Interviewer: The target is a putative transcriptional regulator from Acetomicrobium, possibly just one domain, and the binder is an antibody Fv. Which surface does it cover?

Target: MSLGVRIKRLRHLRGLTQRELATMVGVSPGYIQALESNKRTGSLELMRKLADALGTDLSSLLDEAQRKQSKVYLDDLLSDEGTEIWYKGRKLDPRDTAMLARILDAILEHRLGE

Starting binder: VH: QVQLVESGGGLVQPGGSLRLSCAASGFKISSHFMSWVRQAPGKGLEWVSAIARDPLNTYYADSVKGRFTISRDNSKNTLYLQMNSLRAEDTAVYYCARRPNDDDPNDNKEVWGQGTLVTVSS VL: QSALTQPASVSGSPGQSITISCTGTSSDILSKYGSSWYQQHPGKAPKLMIYGVNIRPSGVSNRFSGSKSGNTASLTISGLQAGDEADYYCSSPFGPETPGVFGTGTKVEIK

Designer: It covers a helix end carrying target R11 to R14, the loop from G15 to T17, and the next helix, with Q18, R19, E20 and M24. HC and LC mark the binder's heavy and light chains, each numbered sequentially. Every verdict on binding rests on computed structures, and nothing here is measured. Each round is compared with the template, the best design so far.

Interviewer: Suppose HC D54M + HC N57I + LC Y33D are introduced. What happens to binding?

Designer: It probably weakens sharply. In CDR-H2, HC D54 grazes target L13 and HC N57 rests against it, while LC Y33 in CDR-L1 lies on target M24 and A53. The variant has no reliable pose. A carboxylate may suit that nonpolar patch poorly, but the three effects cannot be separated.

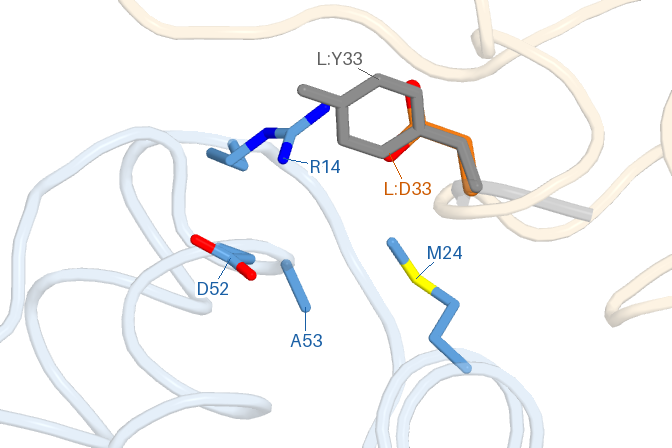
LC Y33D near target R14, M24, D52 and A53, with the old side chain gray, the new one orange and target residues blue. Here and below, any dashes link polar atoms that lie close in one sampled model; some don't hold up in repeat predictions, and the text doesn't count them.

Interviewer: Would HC R99E outcompete the template?

Designer: No, it plausibly loses by a wide margin. This CDR-H3 arginine hydrogen-bonds to the target G15 backbone and forms a salt bridge with target E20. Glutamate leaves the pose uncertain, presumably because it sets one negative charge against another.

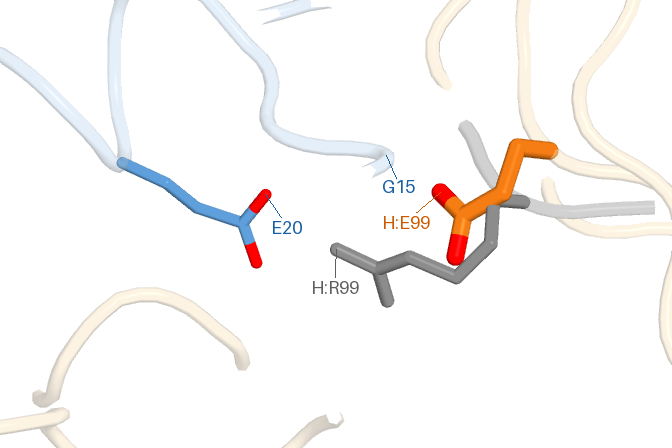
HC R99E laid onto the template's pose, near target G15 and E20.

Interviewer: Rate HC Y59E + HC D102N + LC F94I for affinity.

Designer: Strongly negative, most likely. HC Y59 hydrogen-bonds to the target L13 backbone, and LC F94 in CDR-L3 leans on target R14. HC D102 in CDR-H3 sits against target T17 and Q18, bonding to the backbone of Q18 and R19. With all three changed, no dependable pose emerges, and none can be singled out.

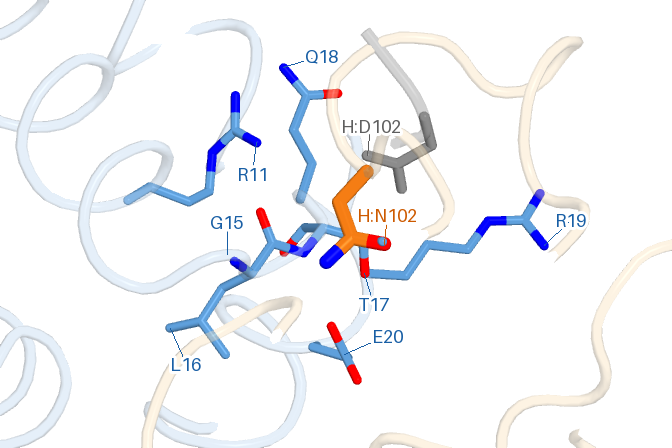
HC D102N laid onto the template's pose, near target R11 and G15 through E20.

Interviewer: Does binding get worse or better with HC D102R?

Designer: Much worse, most likely, with no clear placement on the target. The aspartate's backbone partners, target Q18 and R19, begin a helix, where exposed amide groups welcome a short, negative hydrogen-bond acceptor. Long, positive arginine probably cannot fill that role.

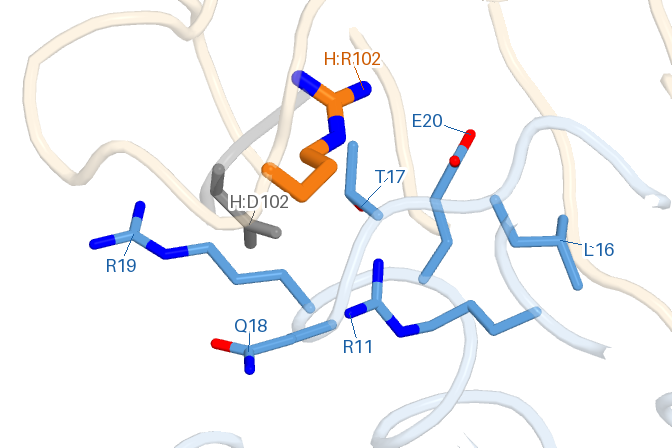
HC D102R laid onto the template's pose, near target R11 and L16 through E20.

Interviewer: HC D103N would impair recognition. True?

Designer: True, recognition is predicted to suffer. This CDR-H3 aspartate forms a salt bridge with target R11 and a hydrogen bond with H12, despite lying near target E36. Asparagine keeps the size but drops the charge, and the pose becomes doubtful. The attraction to R11 seems to outweigh any repulsion from E36.

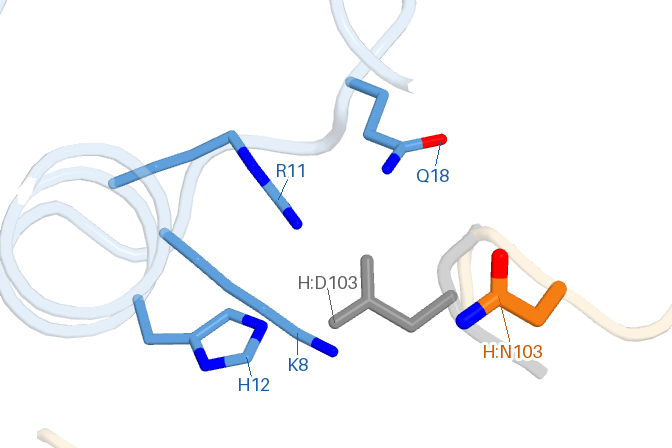
HC D103N near target K8, R11, H12 and Q18.

Interviewer: Imagine a version differing only by HC A52K. How does its affinity compare?

Designer: It is predicted to be far lower. This CDR-H2 alanine nestles against target L13, and lysine yields no trustworthy pose. A long, charged side chain probably fits badly in a close, nonpolar contact.

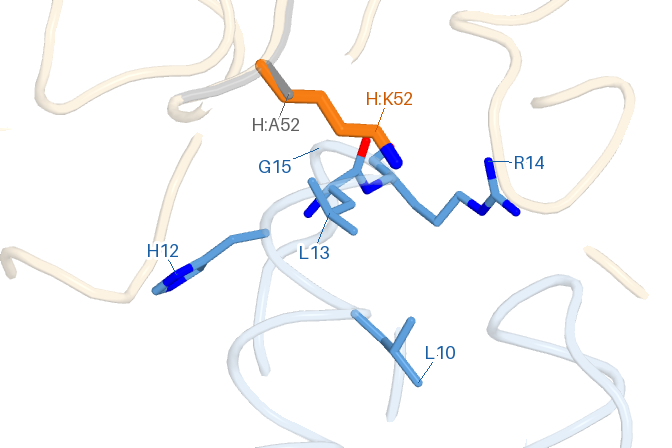
HC A52K laid onto the template's pose, near target L10 and H12 through G15.

Interviewer: Suppose we introduce LC F94Y. What happens?

Designer: Probably little change in binding, so the template stays. Phenylalanine leans on target R14, whereas tyrosine keeps no consistent target contact. That suggests the ring's packing contributes little.

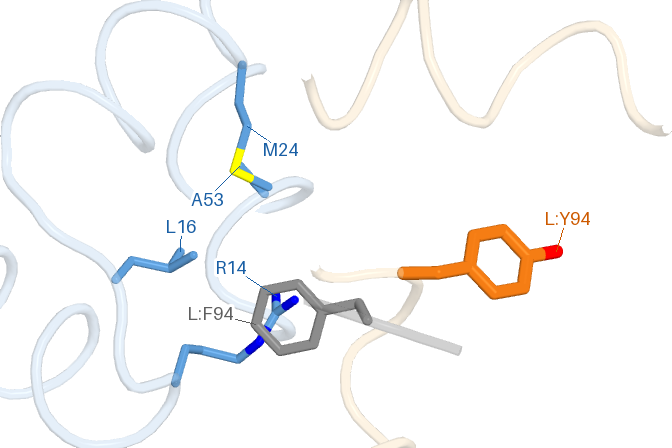
LC F94Y near target R14, L16, M24 and A53.

Interviewer: Would HC D102H + HC D103K + LC P93M outcompete the template?

Designer: No, it plausibly falls far behind, and its pose is unresolved. Both CDR-H3 aspartates go, along with the CDR-L3 proline that touches target L16. Lysine would face the like charge of target R11, although this round cannot apportion the loss.

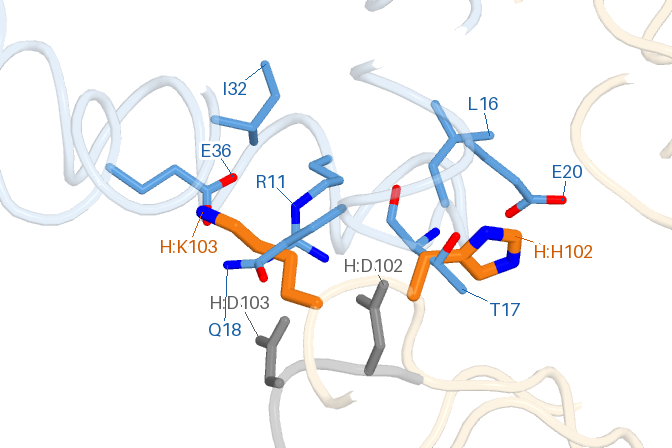
HC D102H + HC D103K laid onto the template's pose, near target R11, T17, Q18, E20 and E36.

Interviewer: Is LC F94G positive, negative or null for affinity?

Designer: Positive, most likely, and it becomes the template. The ring's packing on target R14 gives way to a hydrogen bond from the binder's own backbone to that residue. Glycine may let the loop approach in a way neither aromatic residue allows.

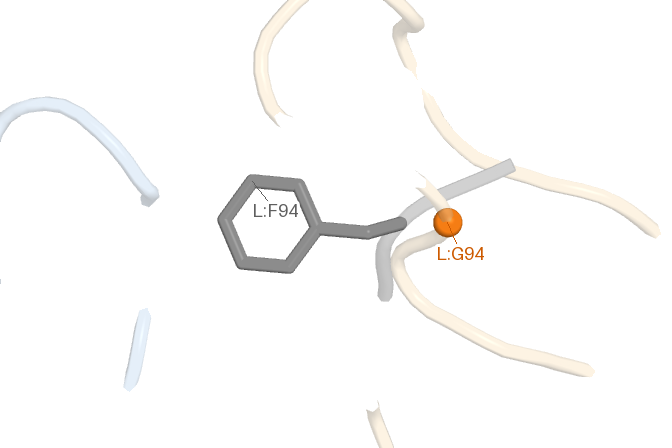
LC F94G, with the old binder laid onto the new pose and no target residue close enough to draw.

Interviewer: Is binding worse or better with LC G52R?

Designer: Far worse, most likely. This CDR-L2 glycine only brushes target E20 and T23. Arginine could in principle pair with E20, yet no convincing pose appears. There may simply be no room for it beside that helix.

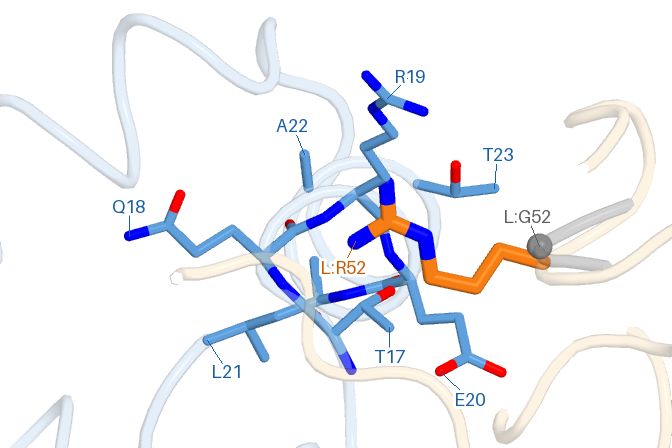
LC G52R laid onto the template's pose, near target T17 through T23.

Interviewer: HC N57A would impair recognition. Is that true?

Designer: Not true; predicted recognition improves, and the mutation joins the template. Asparagine rests on target L13, while alanine hardly reaches it, and HC D102 loses a salt bridge that it makes with target R19 in the preceding template. These contacts don't explain the gain.

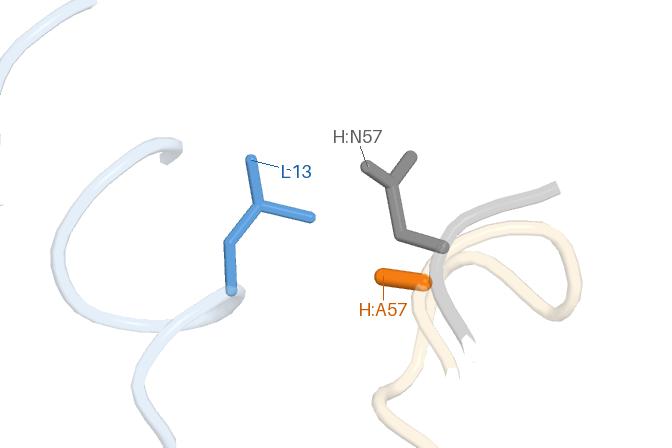
HC N57A beside target L13.

Interviewer: Imagine HC R53Q + LC G34P + LC P93H. How does affinity compare?

Designer: It is expected to be higher, and all three carry forward. HC Q53 in CDR-H2 still touches target H12 but lacks the arginine's hydrogen bond. LC P34 in CDR-L1 settles against target L16, E20 and M24, where glycine has no stable contact. LC H93 trades proline's packing on target L16 for a hydrogen bond to the R14 backbone.

Elsewhere, HC R99 recovers its bonds to target G15 and E20, while HC F33, HC D103 and LC V53 each lose some packing. Filling the nonpolar patch and satisfying a backbone group could both help, but the credit belongs to the set.

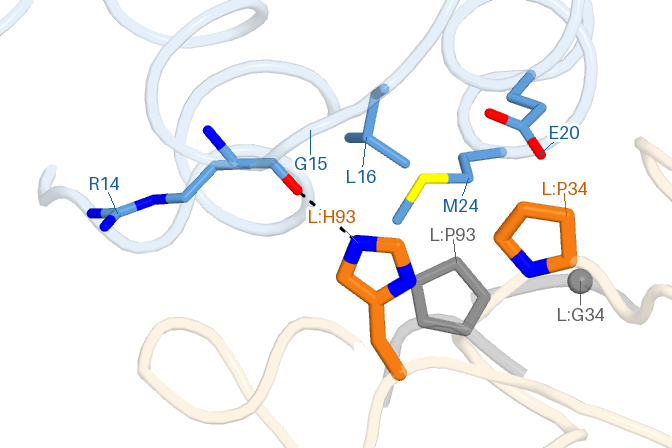
LC P93H + LC G34P near target R14, G15, L16, E20 and M24.

Interviewer: Suppose HC D102E + LC Y51N + LC P96Q go in. What happens to binding?

Designer: It probably weakens greatly. HC E102 keeps its packing and the target Q18 backbone bond but loses the one to R19, perhaps because it is too long. Framework residue LC Y51 lies against target E20, which asparagine scarcely reaches. In CDR-L3, glutamine loosens the contact of LC P96 with target G55. LC K32 also leaves target D52. New contacts from LC Y33 and LC P34 apparently fail to offset these combined losses.

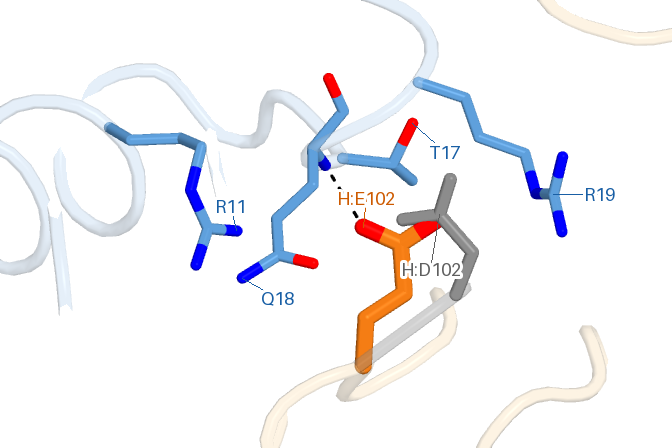
HC D102E near target R11, T17, Q18 and R19.

Interviewer: Would LC H93Y outcompete the template?

Designer: No, it plausibly loses. Tyrosine lies against target R14 and L16 but gives up histidine's hydrogen bond to the R14 backbone. HC F33, HC D54 and HC P100 gain packing, while LC K32 loses its packing on target D52. A well-placed polar bond seems worth more here than added bulk.

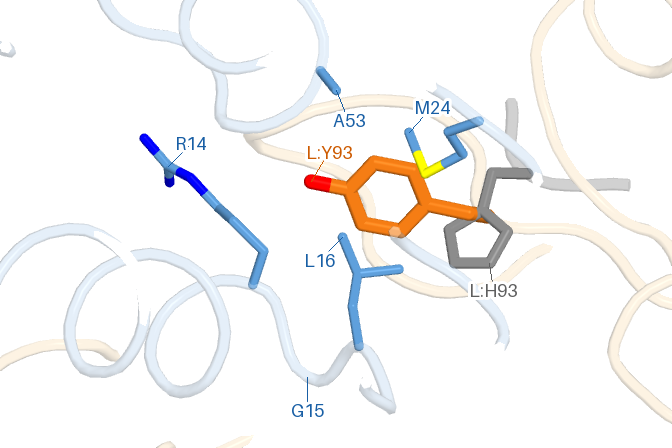
LC H93Y near target R14, G15, L16, M24 and A53.

Interviewer: How do you rate HC P100R + LC Y33W + LC E97Y for affinity?

Designer: Positive, most likely, and the template takes all three. In CDR-H3, HC P100 only skims target T17, whereas arginine forms a salt bridge with target E20. HC R99 gives up its own bridge there and lies against target G15. LC W33 keeps the aromatic contact with target M24. In CDR-L3, LC Y97 surrenders glutamate's salt bridge with target R14 and hardly touches it.

The LC G52 backbone also gains a hydrogen bond to target E20, while LC K32 loses its packing and salt bridge with target D52. A better arrangement around E20 may explain the gain, but no mutation is isolated.

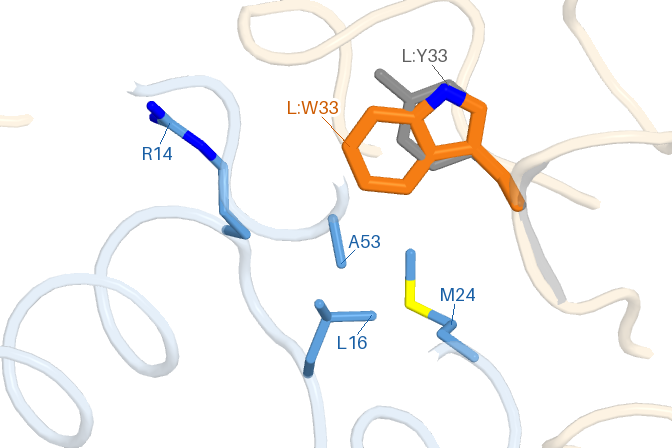
LC Y33W, with the old binder laid onto the new pose, near target R14, L16, M24 and A53.

Interviewer: Which design is best overall?

Designer: That last one. It carries HC R53Q + HC N57A + HC P100R + LC Y33W + LC G34P + LC P93H + LC F94G + LC E97Y. Its modelled interface is confident, and its predicted binding is far better than the starting design's.

Final binder: VH: QVQLVESGGGLVQPGGSLRLSCAASGFKISSHFMSWVRQAPGKGLEWVSAIAQDPLATYYADSVKGRFTISRDNSKNTLYLQMNSLRAEDTAVYYCARRRNDDDPNDNKEVWGQGTLVTVSS VL: QSALTQPASVSGSPGQSITISCTGTSSDILSKWPSSWYQQHPGKAPKLMIYGVNIRPSGVSNRFSGSKSGNTASLTISGLQAGDEADYYCSSHGGPYTPGVFGTGTKVEIK

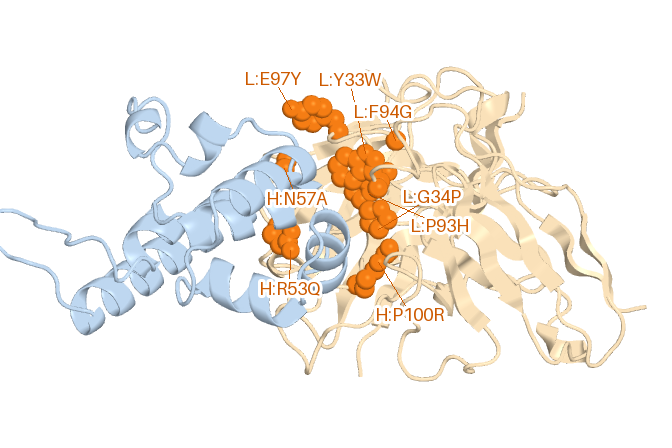
The whole final complex, with the target pale blue, the binder pale orange and side chains that differ from the start as orange spheres.

Interviewer: What does this target want from a binder?

Designer: The predictions favor aspartate at HC 102 for the backbone of target Q18 and R19, and at HC 103 for target R11 and H12. They favor arginine at HC 99 by target G15, and a positive partner for target E20, which HC R100 supplies in the final design.

Around target R14, they prefer backbone hydrogen bonding through LC H93, with glycine beside it at LC 94. HC Y59 bonds to the target L13 backbone, with small residues at HC 52 and HC 57 nearby. An aromatic at LC 33 and proline at LC 34 cover the patch around target M24, though their support comes from combined mutations.

They argue against removing or reversing the charges of HC R99, HC D102 and HC D103, placing long, charged side chains at HC 52 or LC 52, and trading the hydrogen bond of LC H93 for bulk.